Nanobody substitutions against a Bacillaceae SCP2 domain-containing protein

The site on this target, an SCP2 domain-containing protein from Bacillaceae, poses a problem of fit. Its helices present methionines, a tyrosine and aliphatic side chains, next to a strand and a short loop that carry charged groups. Covering nonpolar surface is generally favorable, but flexible side chains such as methionine offer few directional cues, and any polar group buried along with them needs a partner to replace the water it loses.

Target sequence: MSVENAFQELQLKMNAQPEGIQRLNAVYQFNLNDDKVYQFAFHEGQVEMAEGEGKSPDCTLQLSDENVLKMIEGNFNTTMAYMTGKLKVKGDIGLALKLQSALEKYQ

Starting binder, a 115-residue nanobody (VHH): QLQLVESGGGLVQAGGSMRLSCAASRNIDNYLVGWHRQAPGKQRELVAKIFLGITIYADSVKGRFTISRDNTKNTVYLQMNSLKVEDTAVYYCAARYYSGDEEYWGQGTQVTVSS

All structures and outcomes described here are computed predictions, and none has been measured in an experiment. Residues are numbered sequentially along each chain, without an antibody numbering scheme. Each step makes one or more substitutions in the parent, meaning the best design so far, and is compared with it.

1. With I56R in CDR2 and R96G in CDR3, predicted affinity falls. The first substitution puts a long, charged side chain in place of a nonpolar one, while the second removes a charged side chain and frees the backbone. Neither the starting design nor this variant is placed reliably on the target, so contacts cannot explain the result, and the two effects cannot be separated. The starting design remains the parent.

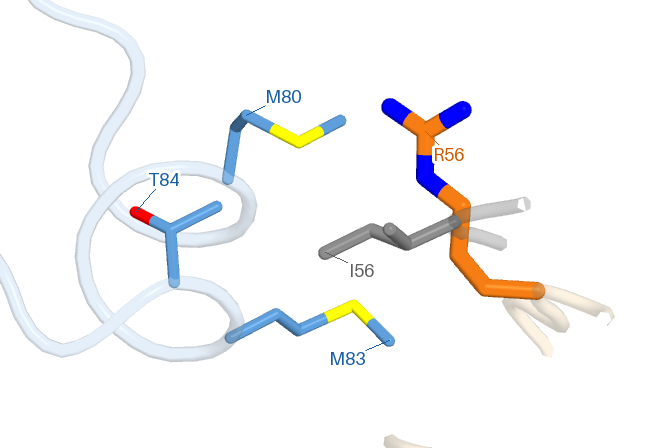
Binder substitution I56R, with the old side chain in gray, the new one in orange, and target Met80, Met83 and Thr84 in blue. These views use one predicted model apiece and draw its polar contacts as dashes; the description keeps to bonds found in a majority of the models.

2. The pair I54G in CDR2 and S99N in CDR3 underperforms the parent in silico. Position 54 loses its whole hydrophobic side chain, and position 99 exchanges a small hydroxyl for a larger amide. The binding geometry is uncertain before and after, and either change could be responsible. Neither is kept.

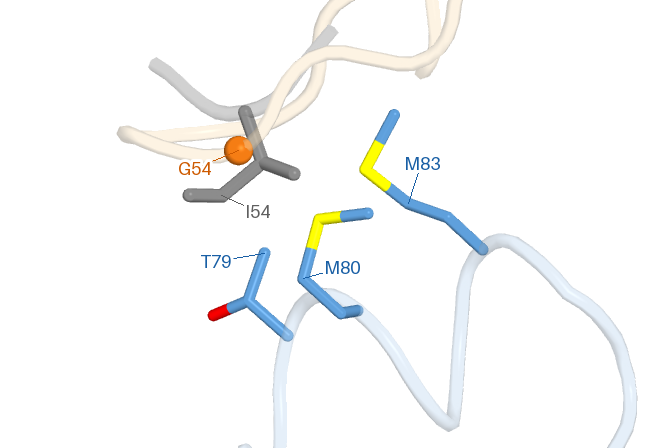
Binder substitution I54G, shown with target Thr79, Met80 and Met83.

3. Y98F in CDR3 makes predicted binding weaker. Phenylalanine keeps the aromatic ring and lacks only the hydroxyl, which suggests that this group does something useful, perhaps as a hydrogen-bonding partner. No dependable model of either complex is available to confirm that, and the binder retains Tyr98.

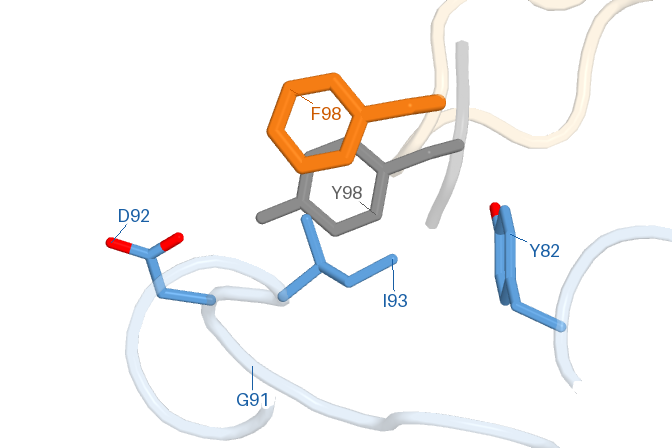
Binder substitution Y98F, shown with target Tyr82, Gly91, Asp92 and Ile93.

4. When I54G is made alone, predicted affinity decreases. This substitution is therefore unfavorable without S99N, its companion in step 2, whose own effect stays unknown. Glycine may cost CDR2 both nonpolar surface and rigidity, although there are no trustworthy contacts to check this against. The parent is unchanged.

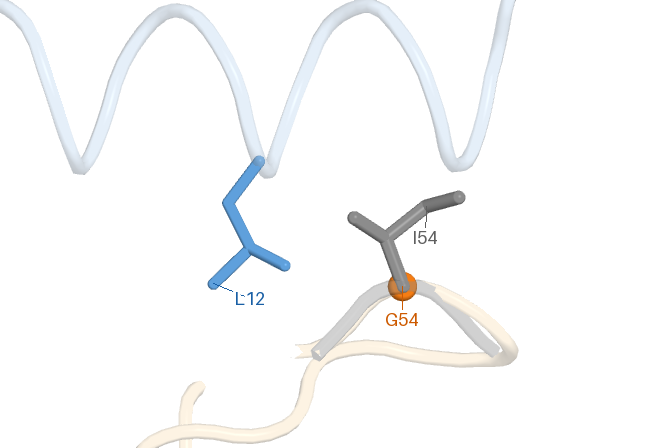
Binder substitution I54G, with the old binder overlaid on the new pose and target Leu12 drawn.

5. F51N in CDR2 underperforms in silico. A large aromatic side chain gives way to a small polar amide, which would be expected to cover nonpolar surface poorly. That reading rests on general chemistry, since neither design settles into a clear position on the target. The substitution is dropped.

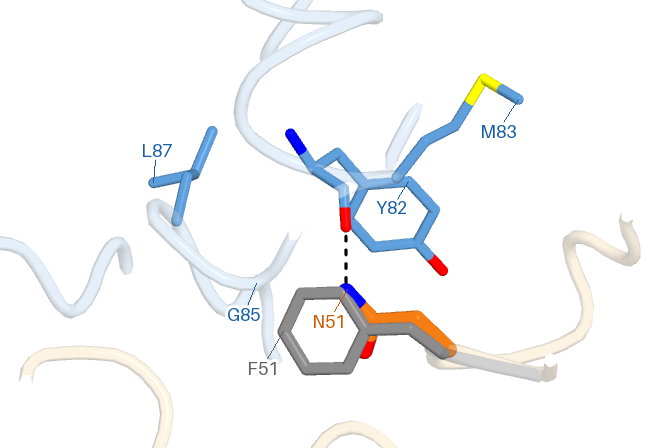
Binder substitution F51N, with the old binder overlaid on the new pose and target Tyr82, Met83, Gly85 and Leu87 drawn.

6. With F51Y at the same position, predicted binding is weaker. The ring survives and gains a hydroxyl, so aromatic character alone does not seem to be enough. The extra length or polarity may be unwelcome, but the modelled complexes are too uncertain to say which. The binder keeps Phe51.

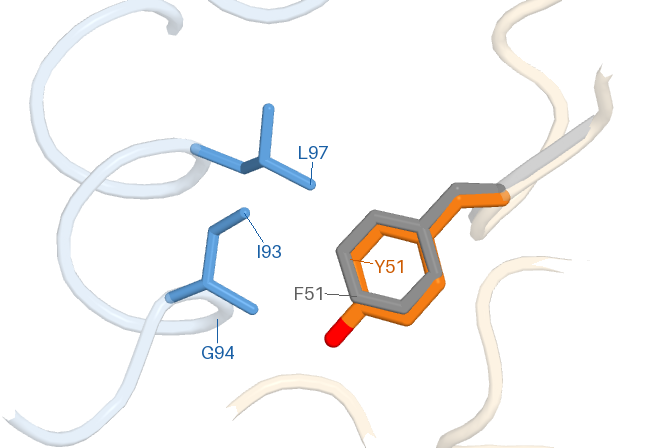
Binder substitution F51Y, with the old binder overlaid on the new pose and target Ile93, Gly94 and Leu97 drawn.

7. L52I changes the next CDR2 residue, and predicted affinity falls. The two side chains are isomers of similar hydrophobicity, but isoleucine branches closer to the backbone. Shape is thus the likelier cause, though no reliable contacts show how it acts. Leu52 stays in the parent.

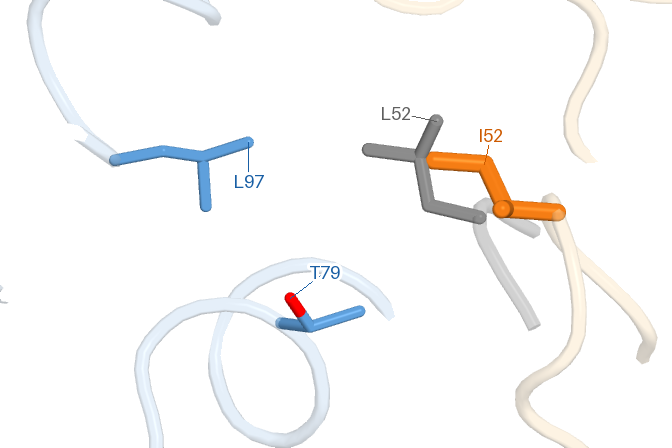
Binder substitution L52I, shown with target Thr79 and Leu97.

8. Combining F51V and I56Y in CDR2 gives a design that underperforms in silico. In effect, the loop loses an aromatic ring at position 51 and acquires one at position 56. Its placement on the target is unresolved, as is the parent's, and the loss cannot be assigned to either substitution. Both are discarded.

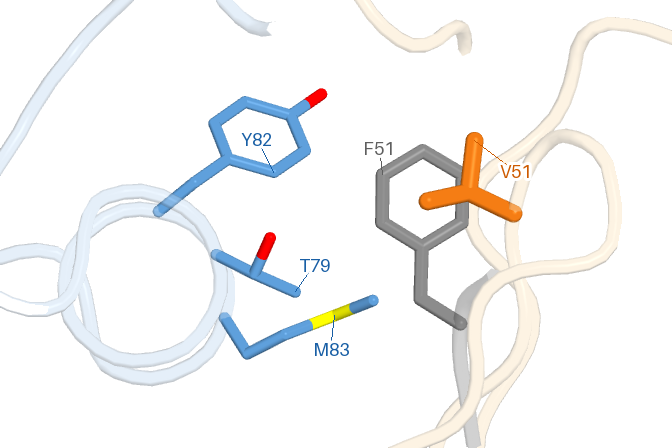
Binder substitution F51V, shown with target Thr79, Tyr82 and Met83.

9. With I54V in CDR2 and Y98W in CDR3, predicted affinity decreases. Valine is one carbon smaller than isoleucine, and tryptophan replaces the phenol with a bulkier ring system that has no hydroxyl. The result is consistent with steps 3 and 4, but it isolates neither change and yields no dependable contacts. The starting design is still the parent.

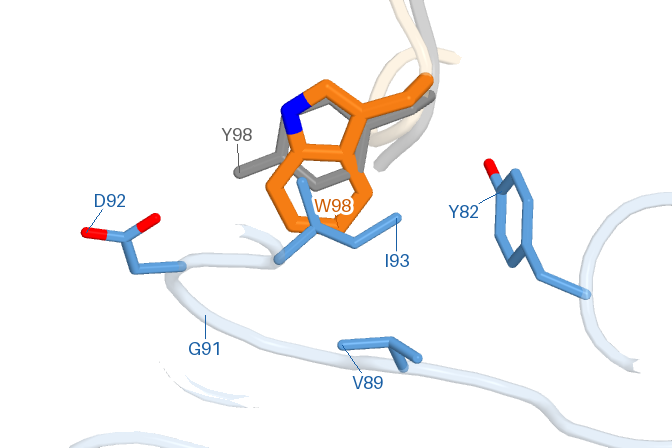
Binder substitution Y98W, shown with target Tyr82, Val89, Gly91, Asp92 and Ile93.

10. R96K is made in CDR3, and predicted affinity rises. Unlike its parent, this variant takes up a credible position on the target, with binder Lys96 just grazing target Tyr82. So slight a contact hardly explains the gain. Both side chains are positive, and one possibility is that the compact amine of lysine fits the edge of the interface more easily than the broad guanidinium of arginine. The R96K design becomes the parent.

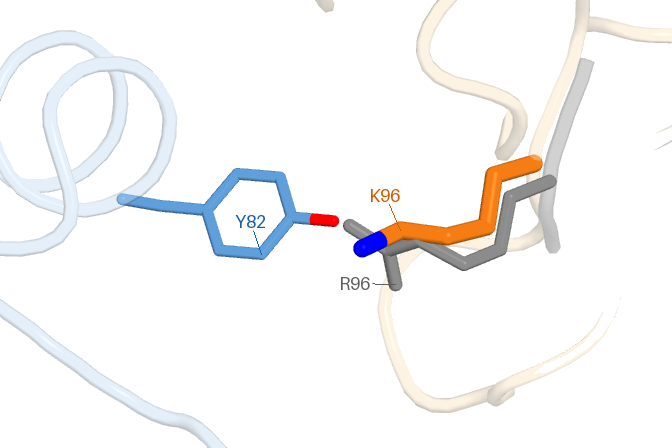
Binder substitution R96K, shown with target Tyr82.

11. L32V in CDR1 leaves predicted binding weaker. In the parent, binder Leu32 rests against target Tyr82 and Met83, on the helical part of the site. With valine, the complex is no longer well defined. Valine is also nonpolar but is shorter, so it may fail to reach these two side chains. Leu32 is retained.

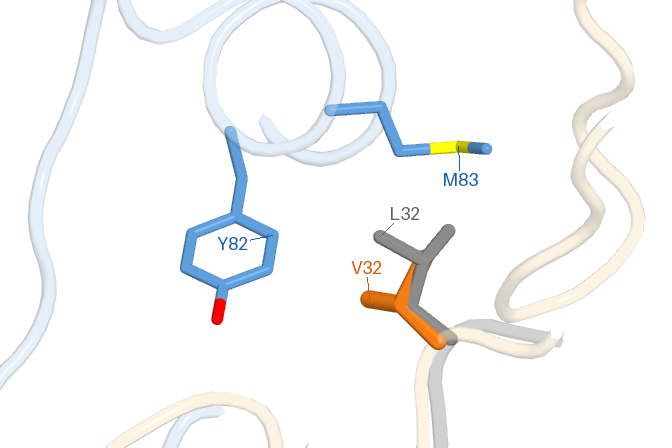
Binder substitution L32V, shown with target Tyr82 and Met83.

12. Y97H in CDR3 outperforms the parent in silico. Tyrosine and histidine alike make only glancing contact with target Tyr82, and the visible change is next door: binder Tyr98 gains packing against target Val89 and loses a backbone hydrogen bond to target Tyr82. The smaller ring at position 97 may let the loop settle differently, which would make the benefit indirect. Y97H is carried forward alongside R96K.

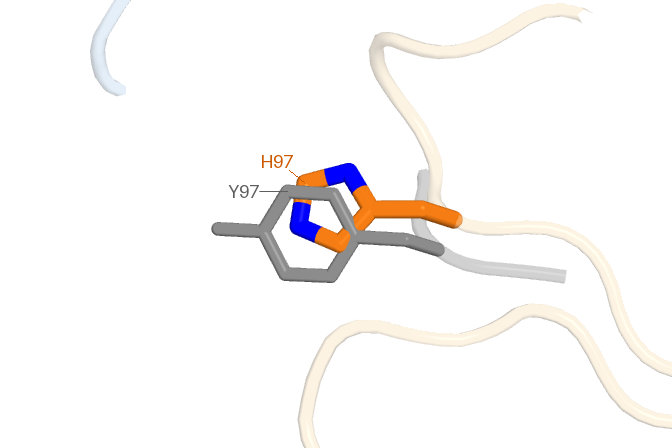
Binder substitution Y97H, with no target residue near enough to be drawn.

13. With F51W in CDR2, predicted affinity falls sharply. The parent's Phe51 lies against target Tyr82, Met83 and Ile93, whereas the tryptophan variant has no reliable placement. The larger indole probably does not fit the space among these side chains. Together with F51Y in step 6, this suggests little room for additions to the ring, and the substitution is not kept.

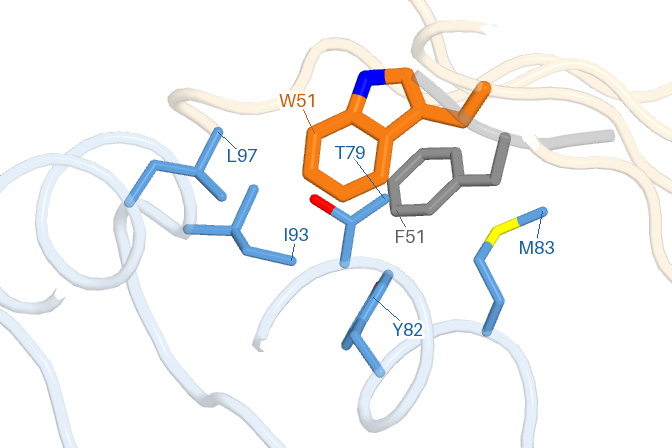
Binder substitution F51W, shown with target Thr79, Tyr82, Met83, Ile93 and Leu97.

14. I56N in CDR2 makes predicted binding much weaker. Binder Ile56 covers target Met80 and Met83 in the parent, and with asparagine the binding geometry becomes uncertain. Methionines are poor hydrogen-bonding partners, so an amide buried against them would likely shed water for little return. The parent keeps Ile56.

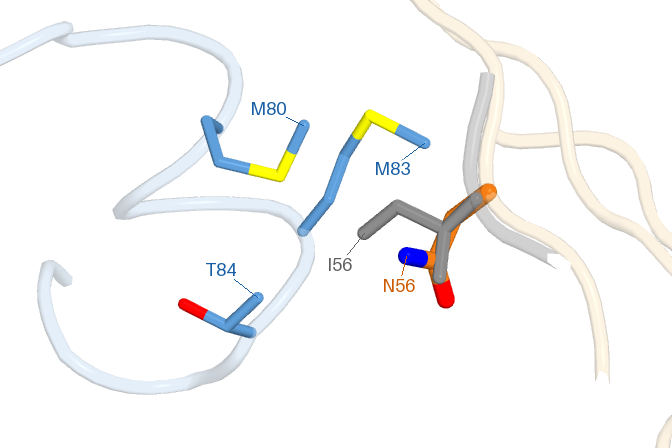
Binder substitution I56N, shown with target Met80, Met83 and Thr84.

15. F51L in CDR2 underperforms in silico by a wide margin. The packing of binder Phe51 against target Tyr82, Met83 and Ile93 gives way to a poorly defined complex, even though leucine is hydrophobic. Larger, smaller and more polar replacements have all fared worse, so the position appears to need the size and flat nonpolar face of a phenyl ring. The parent stands.

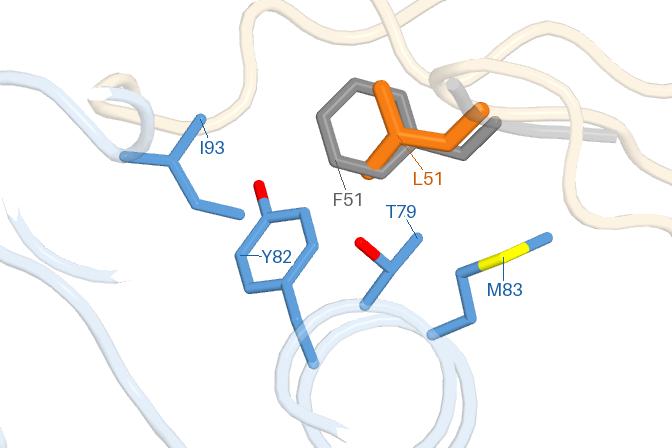
Binder substitution F51L, shown with target Thr79, Tyr82, Met83 and Ile93.

16. K96D reverses a charge in CDR3, and predicted affinity decreases steeply. Binder Lys96 only brushes target Tyr82, yet the aspartate variant cannot be placed with any confidence. That contact is too slight to account for the loss. A short, negative side chain may upset the loop's conformation or local electrostatics, although step 10 shows that charge is not the only thing that matters here. Lys96 remains.

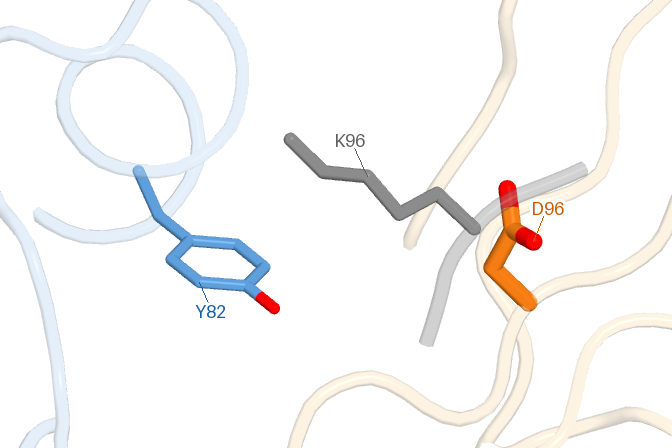
Binder substitution K96D, shown with target Tyr82.

17. With N30L in CDR1 and I56M in CDR2, predicted affinity increases. Binder Asn30 has no persistent contact with the target, while Leu30 lightly meets target Ile93. Binder Met56 keeps the packing that isoleucine makes against target Met80 and Met83 and extends it to Thr84, plausibly because its longer, unbranched chain can follow the helix surface. Both changes add contact through nonpolar side chains, and neither can be credited alone. Both enter the parent.

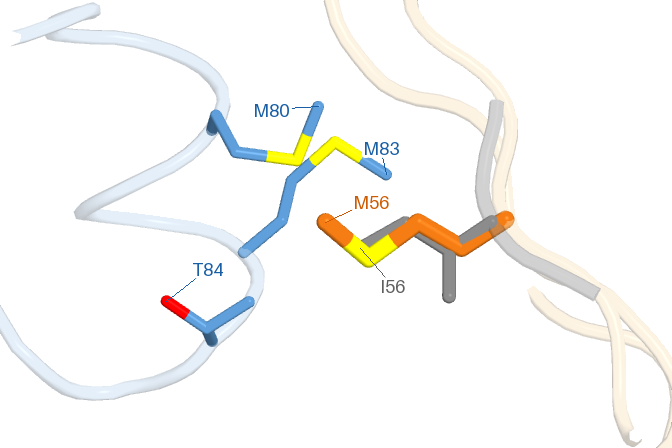
Binder substitution I56M, shown with target Met80, Met83 and Thr84.

18. After L52T in CDR2, predicted binding is far weaker. Binder Leu52 skims target Thr79, Ile93 and Leu97, whereas threonine keeps only the faint contact with Thr79. Those light nonpolar contacts may matter more than they appear to. Threonine also branches next to the backbone, like the isoleucine of step 7, so leucine's shape and reach could explain both results. The substitution is dropped.

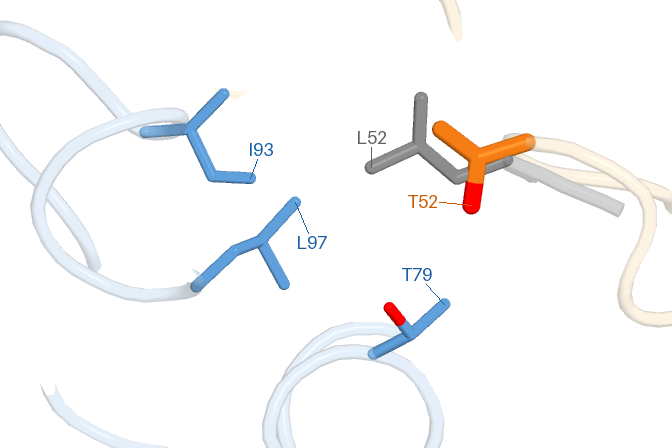
Binder substitution L52T, shown with target Thr79, Ile93 and Leu97.

19. S99M is made in CDR3, and predicted affinity falls by a large amount. The backbone of binder Ser99 forms a hydrogen bond to target Lys90. Methionine lies against target Lys90 and Gly91 instead, and the bond is gone. Nonpolar packing seems a poor exchange for a directional bond on this more polar side of the site. Ser99 is retained.

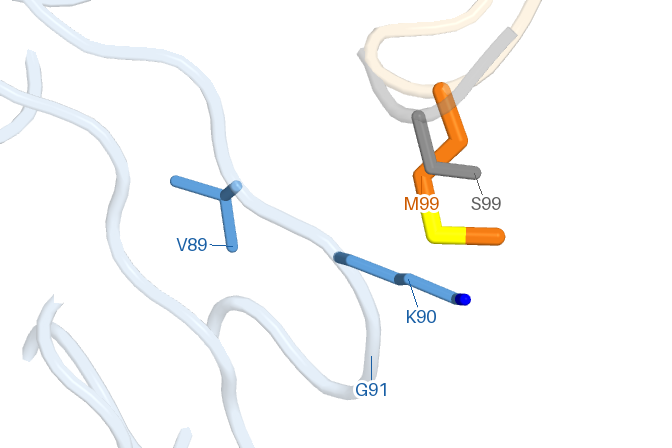
Binder substitution S99M, shown with target Val89, Lys90 and Gly91.

The best design in the series is the one from step 17, which carries N30L, I56M, R96K and Y97H. It far outperforms the starting design in silico, and its interface is predicted with moderate confidence.

Final sequence: QLQLVESGGGLVQAGGSMRLSCAASRNIDLYLVGWHRQAPGKQRELVAKIFLGITMYADSVKGRFTISRDNTKNTVYLQMNSLKVEDTAVYYCAAKHYSGDEEYWGQGTQVTVSS

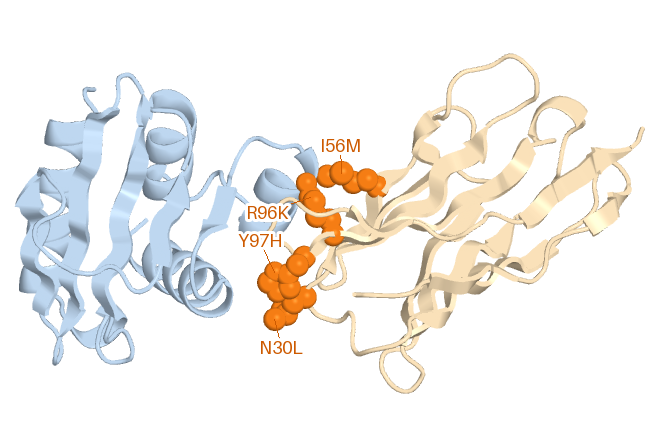
The whole final complex, with the target in pale blue, the binder in pale orange and the side chains that differ from the start as orange spheres.

Against this target, the predictions favor closely fitted nonpolar side chains over the helices. In the final model, target Met83 is surrounded by binder Leu32, Phe51, Ile54 and Met56, while binder Lys49 both packs against it and hydrogen-bonds to its backbone. Binder position 51 also meets target Thr79, Tyr82 and Ile93, and it does best with phenylalanine among the residues tried. Leucine is preferred to valine at position 32, and isoleucine to glycine at position 54, which also covers target Thr79 and Met80. Position 56 suits a nonpolar chain such as isoleucine or methionine, with methionine favored when accompanied by leucine at position 30.

Along the target's strand and loop, the predictions favor hydrogen bonds from CDR3. Binder Tyr98 packs against target Tyr82, Val89 and Ile93 and bonds to the backbone of Gly91 and Ile93, a role that suits a ring bearing a hydroxyl. Beside it, the small Ser99 keeps a backbone hydrogen bond to target Lys90. Binder positions with little direct contact matter as well, and the preferred residues are leucine at 52, lysine at 96 and histidine at 97.

The predictions argue against resizing the ring at binder position 51, placing small polar side chains at 51, 52 or 56, and cutting back the hydrophobic residues at 32 or 54. They also disfavor aspartate at 96, loss of the hydroxyl at 98 and methionine at 99. Even conservative exchanges lower predicted affinity at several of these positions, so side-chain shape deserves as much attention as hydrophobicity.